# Antibody mutations against the sulfurtransferase TusA

Target, TusA from Pseudomonadota: MTEHLLDARGLTCPLPILRARKQLKLLEAGQCLTVLATDPSARRDFPSFCAQTGQRLVEESCDADGVLRFVIEKGA

Starting Fv, with heavy (HC) and light (LC) chains each numbered sequentially: VH: QVQLVQSGAEVAKPGTSVKLSCKASGYTSDDDLMQWVKQRPGQGLEWIGTIDPDDGYIGYAQKFQGKATLTADKSSKTVYMHLSSLASEDSAVYYCARSRIDGDQSFDYWGQGTSVTVSS VL: DIVMTQSHLSMSTSLGDPVSITCKASQDIRNSLAWYQQKPGQSPRRLIYSASSRDIGVPDRFTGSGAGTDFTFTISSVQAEDLAVYYCQQAYKLPLTFGGGTKLEIK

The two are predicted to dock like this:
Amino acid sequence: MTEHLLDARGLTCPLPILRARKQLKLLEAGQCLTVLATDPSARRDFPSFCAQTGQRLVEESCDADGVLRFVIEKGA
Amino acid sequence: QVQLVQSGAEVAKPGTSVKLSCKASGYTSDDDLMQWVKQRPGQGLEWIGTIDPDDGYIGYAQKFQGKATLTADKSSKTVYMHLSSLASEDSAVYYCARSRIDGDQSFDYWGQGTSVTVSS
Amino acid sequence: DIVMTQSHLSMSTSLGDPVSITCKASQDIRNSLAWYQQKPGQSPRRLIYSASSRDIGVPDRFTGSGAGTDFTFTISSVQAEDLAVYYCQQAYKLPLTFGGGTKLEIK
């Protein structure tokens, strides 16, 4: 299983979404991108992005340091 | 070395619409973001919105939602802004500008501006 | 929305004198601030990005400083061609916002 990681910590709207869109273009359907973010907007932006573009949000979590983690599966 | 060339001046009646264009030439990339900015005569700068011509992301300032609609044609390196329901307060110079996804969100290249005059 | 405030609408100075223009953000924007010059009848031109980095071709007399909420743009020795309005812009997050501008007048 190949891990694809976007470290978007410290980035602010709209950069985490824009960079995630660019990375997902490089993936094949079924591959996953993990995104790390600290901008609170990401909590709304990533679920909305996945719903609007047909990607699957596999995981959404927040660690003890407040770092948001999204695992996004590239759709067809 | 990027140039942004905007469409010519517009004179329009209230209640109508106009579509402005901004064509990029020179060294462009998929990491370019295009911005639109309004400046009324003798006034400051207002950000209208951002479009990513590569994948279609669009963000608007709340004030311009419903007023401005951004579109892009990637093959011609052209972005467009449609202004609807024109009123006197829409009379302004409209600039396109470029920013980079891999930089900060400031604008390194600006078009020459397009004057829009709304008159009866 | 992040409000950018330039407290002086205009400033008057003499050729060769230094001048500083201030800009205050309503919240922490780190160093994500740009300064633009707009000469009469022209498009804006970016002079400074990331608070203190000069754009290509910008003379050394133009400098920017500050971080967080308080930023300063300085012209060390004002030239005649520096007659313009100067705008700050937070480049931190959407919606992008500008200061109201400071007009530099030369006596």

Every structure and binding effect described here is computed, not measured.

## CDR-H2 and the neighbouring loops

Problem: Is HC Y57R predicted to leave binding unchanged?

Solution: No, predicted binding drops sharply. In CDR-H2, the tyrosine lies against target P14, I17, L18 and R21, whereas the variant has no reliable pose. Arginine probably suits this largely nonpolar patch poorly and brings positive charge near R21.

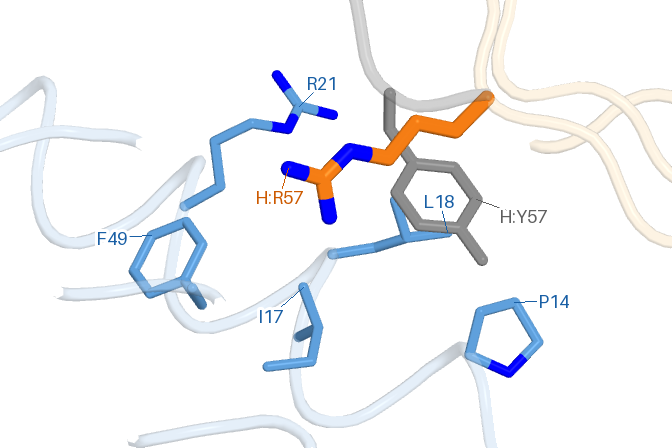
HC Y57R near target P14, I17, L18 and R21, with the old side chain gray, the new one orange and target residues blue. These views use one predicted model apiece and draw its polar contacts as dashes; the text counts only contacts that most of the models share.

Problem: How would HC D102Q/Q105H change the modelled interaction?

Solution: It would weaken it. In CDR-H3, D102 grazes target R19 and Q105 hydrogen-bonds to the backbone of target C13. The variant cannot be placed confidently, and neither mutation can be blamed alone.

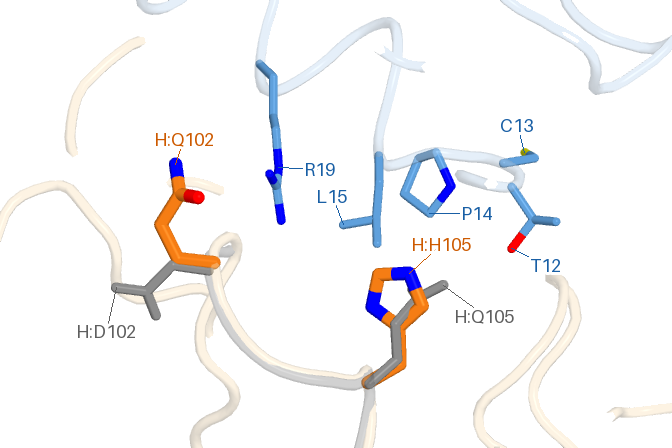
HC D102Q/Q105H, overlaid on the earlier pose, near target C13, L15 and R19.

Problem: Is predicted binding diminished in the HC D30G/I101V variant?

Solution: No, it is about the same. Both positions keep their backbone hydrogen bonds, 30 to target K22 and 101 to target R19. The shorter valine still touches K22 but loses isoleucine's packing on L18 and R19. The starting design stays.

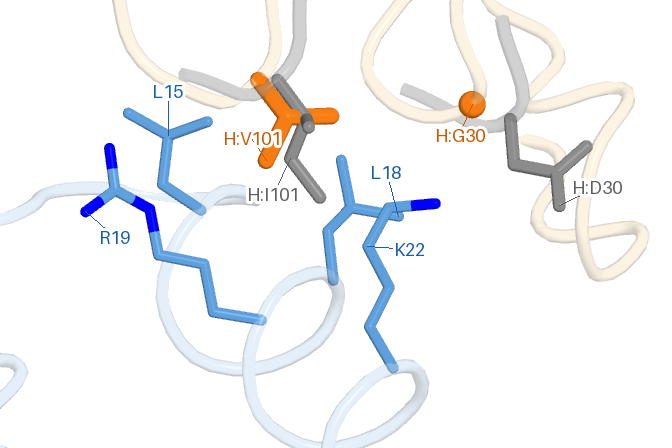
HC D30G/I101V near target L18, R19 and K22.

Problem: Would HC Q105L with LC Y92T tighten or loosen the predicted grip?

Solution: Loosen it, leaving the pose uncertain. Leucine cannot make glutamine's hydrogen bond to target C13, and threonine offers less surface than the CDR-L3 tyrosine resting on target T12. Either could matter.

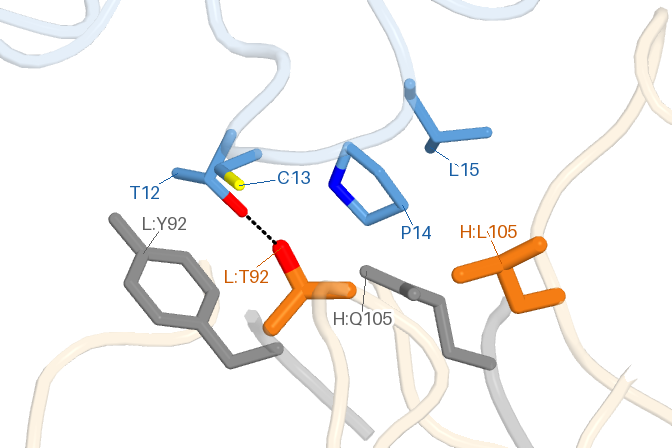
HC Q105L and LC Y92T near target T12, C13 and P14.

## Around target L18 and K22

Problem: Does HC L33W leave predicted binding unchanged?

Solution: No, it goes down. This CDR-H1 leucine meets L18 on the target's helix, and no convincing pose emerges with tryptophan. The large ring may not fit.

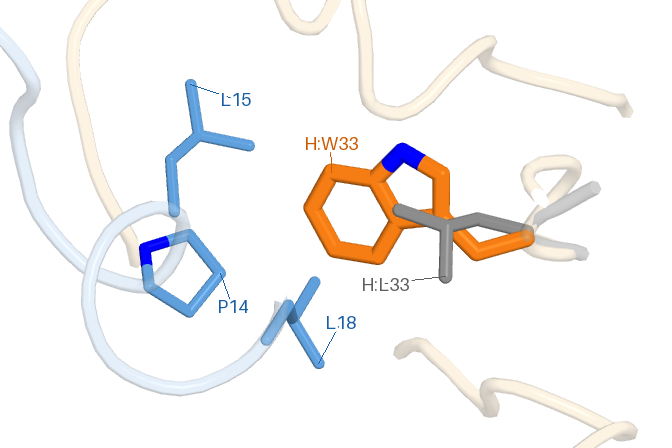
HC L33W near target P14, L15 and L18.

Problem: How would HC D52H change the modelled interaction?

Solution: It would strengthen it, and this becomes the best design so far. Position 52 trades a salt bridge with target K22 for packing on L18, plausibly a better use of this spot. HC D31 now pairs with K22, and HC G103 gains a backbone hydrogen bond to target R19. HC D30 and D54 let go of K22, and HC D55 loses its backbone bond to target R21.

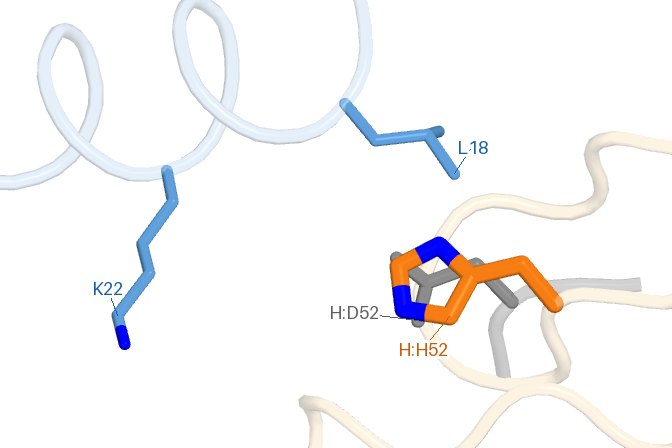
HC D52H near target L18 and K22.

Problem: Is predicted binding diminished in the HC D31E/L33I variant?

Solution: Yes, and its pose is unreliable. Glutamate lengthens the acid paired with target K22, while isoleucine reshapes the side chain against L18. Both keep their chemistry, so geometry may be responsible at either site.

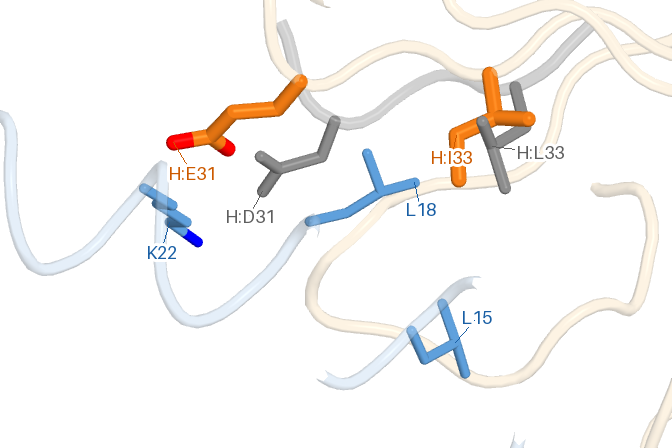
HC D31E/L33I near target L18 and K22.

Problem: Would HC L33D tighten or loosen the predicted grip?

Solution: Loosen it greatly, with no trustworthy pose. Aspartate replaces a nonpolar contact with target L18 by a charge, which is probably costly to bury there.

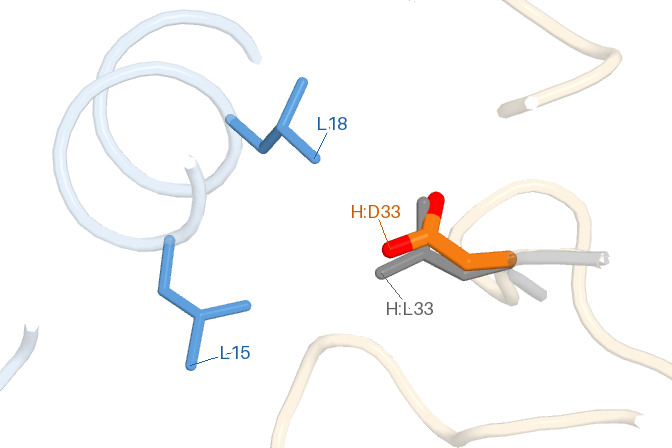
HC L33D, overlaid on the earlier pose, near target L15 and L18.

## CDR-H3 and CDR-H2

Problem: Does HC G103Y leave predicted binding unchanged?

Solution: No, it falls. Glycine's backbone hydrogen bond to target R19 disappears, and tyrosine only brushes L15 and R19. The loop may need glycine's small size or flexibility.

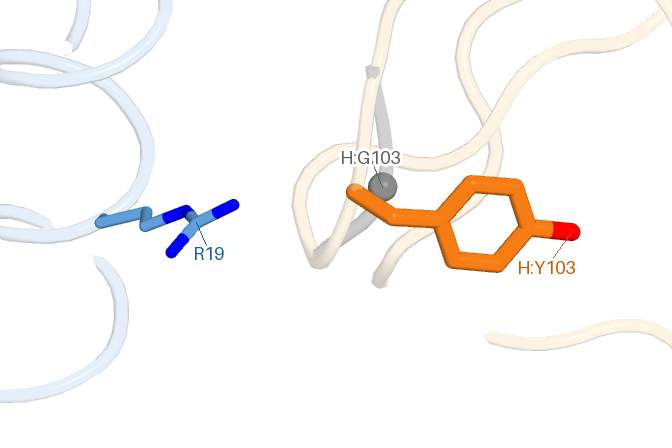
HC G103Y near target R19.

Problem: How would HC D54W change the modelled interaction?

Solution: It likely wouldn't change it, and D54 stays. The salt bridge to target K25 goes, and tryptophan finds no lasting contact. HC D30 takes over K25, perhaps compensating, while HC Y57 slips off target L18.

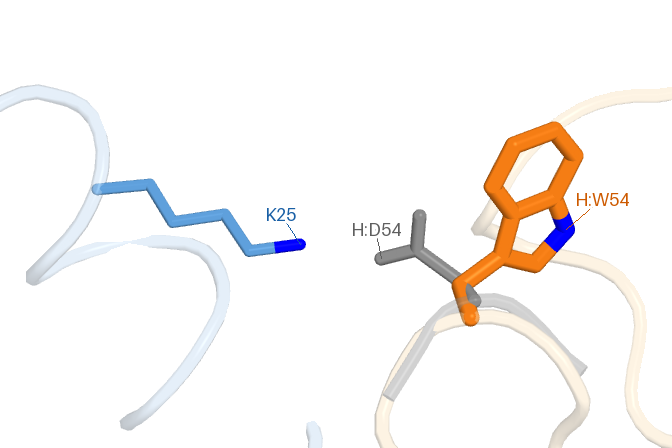
HC D54W near target K25.

Problem: Is predicted binding diminished in the HC Y57M variant?

Solution: Yes. Methionine keeps tyrosine's contacts with target P14 and L18 and adds I17. However, HC L33 leaves L18 and LC Y92 leaves target T12, despite new salt bridges from HC D30 to K25 and HC D102 to K22. The rigid ring may help seat the whole interface.

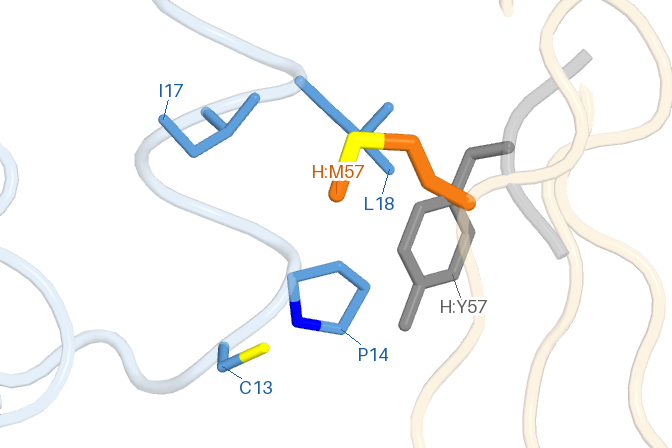
HC Y57M near target P14, I17 and L18.

Problem: Would HC Q105F tighten or loosen the predicted grip?

Solution: Tighten it greatly, giving a new best design so far. Phenylalanine gives up the hydrogen bond to target C13, keeps the contact with L15 and adds P14. Covering these nonpolar residues with a ring appears worth more than the bond. HC D55 also meets target L18 as HC L33 and Y57 leave it.

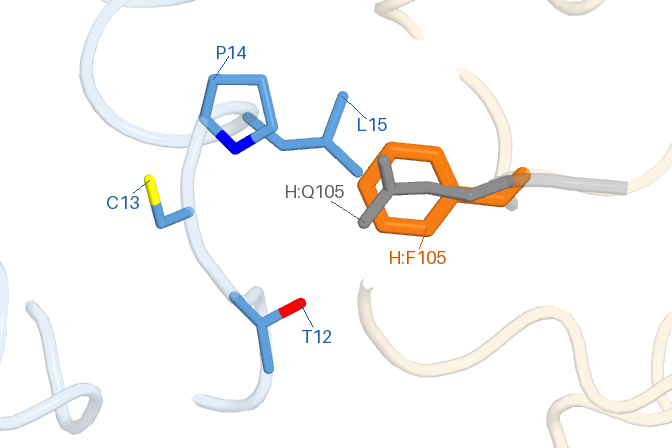
HC Q105F near target C13, P14 and L15.

Problem: Does HC D54N leave predicted binding unchanged?

Solution: Yes, essentially, and D54 stays. Neutral asparagine loses the salt bridge and only skims target K25. Like the tryptophan result, this suggests the charge is dispensable.

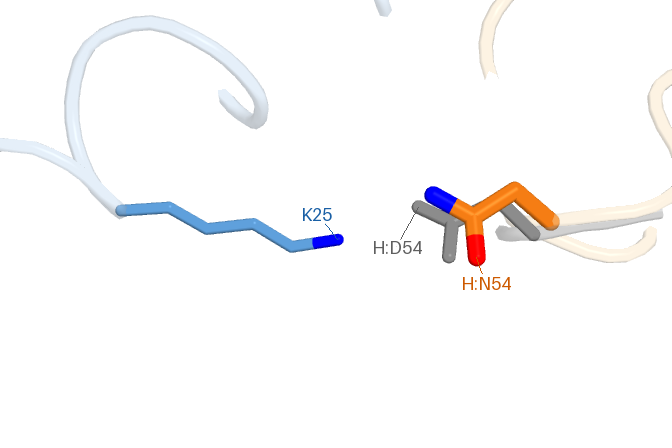
HC D54N near target K25.

Problem: How would HC D102R/G103R change the modelled interaction?

Solution: It would weaken it severely. Both positions lose their backbone hydrogen bonds to target R19, as does HC I101, and neither arginine holds a contact. HC D31 also leaves K22. Repulsion from the basic helix or loss of glycine could explain this. Gains elsewhere, including a salt bridge from LC K93 to target D39, do not compensate.

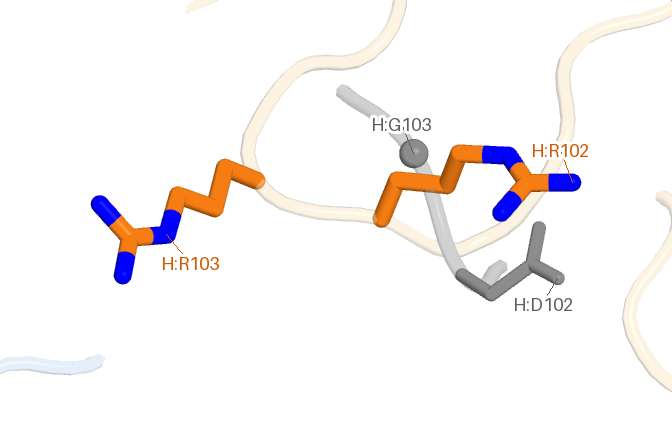
HC D102R/G103R, with the old binder overlaid on the new pose and no target residue close enough to draw.

## The base of CDR-H3 and the helix-facing loops

Problem: Is predicted binding diminished in the HC S99T variant?

Solution: No, it is enhanced, and T99 is carried forward. Neither residue steadily touches the target, so direct contacts do not explain the gain. HC L33 returns to target L18, hinting that threonine adjusts the loops from within.

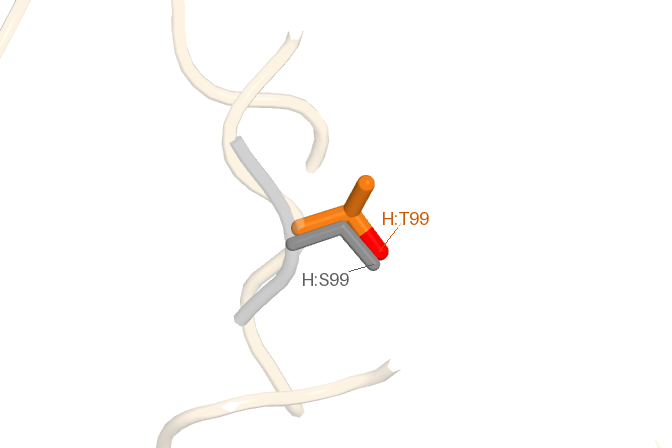
HC S99T, with no target residue close enough to draw.

Problem: Would HC D55S/D102E tighten or loosen the predicted grip?

Solution: Tighten it, and both mutations are kept. Serine still touches target R21 but gives up the salt bridge and the contact with L18. The longer glutamate keeps the backbone bond to R19 and reaches K22, adding packing and a salt bridge. Their separate contributions are unknown.

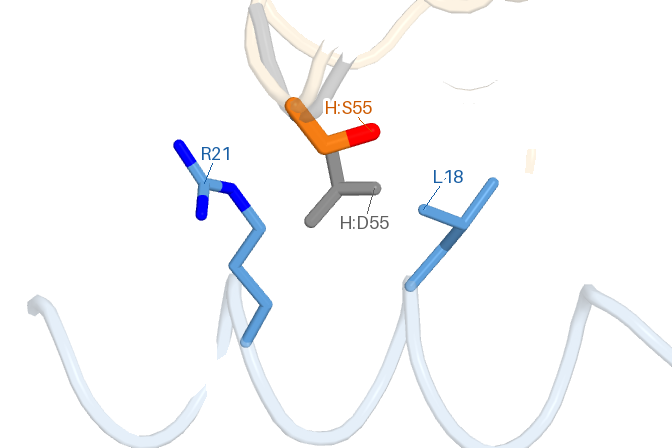
HC D55S near target L18 and R21.

Problem: Does HC L33M leave predicted binding unchanged?

Solution: Yes, roughly, so leucine stays. Methionine, similarly sized and nonpolar, also rests on target L18, and HC D31 gains a salt bridge to K22 without evident benefit.

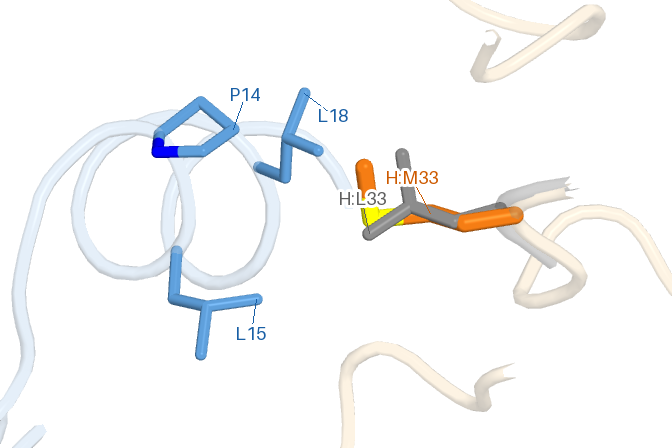
HC L33M near target P14, L15 and L18.

## What TusA wants from a binder

The best design overall carries HC D52H/D55S/S99T/D102E/Q105F, has a confidently modelled interface and is predicted to bind far better than the start.

Its sequence: VH: QVQLVQSGAEVAKPGTSVKLSCKASGYTSDDDLMQWVKQRPGQGLEWIGTIHPDSGYIGYAQKFQGKATLTADKSSKTVYMHLSSLASEDSAVYYCARTRIEGDFSFDYWGQGTSVTVSS VL: DIVMTQSHLSMSTSLGDPVSITCKASQDIRNSLAWYQQKPGQSPRRLIYSASSRDIGVPDRFTGSGAGTDFTFTISSVQAEDLAVYYCQQAYKLPLTFGGGTKLEIK

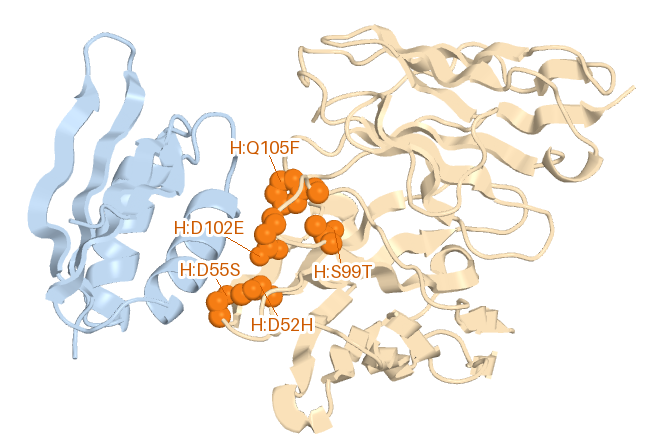
The final complex, with the target pale blue, the binder pale orange and mutated side chains as orange spheres.

The predictions favor covering the target's nonpolar P14, L15 and L18. That means phenylalanine at HC 105, tyrosine at HC 57, histidine rather than aspartate at HC 52, and leucine or methionine at HC 33. HC I101 also packs here, though valine is tolerated in a paired variant. LC Y92 and K93 lie against target T12.

Along the basic helix, the predictions favor backbone hydrogen bonds from HC 101–103 to target R19, with glycine at 103 and threonine behind the interface at 99. Target K22 is met by HC D31 and E102, the latter favored together with HC S55. Not every salt bridge matters: HC D54 pairs with target R21 and K25 in the final model, yet earlier neutral replacements make little difference.

The predictions argue against arginine or methionine at HC 57, aspartate or tryptophan at HC 33, tyrosine at HC 103, and arginines together at HC 102 and 103.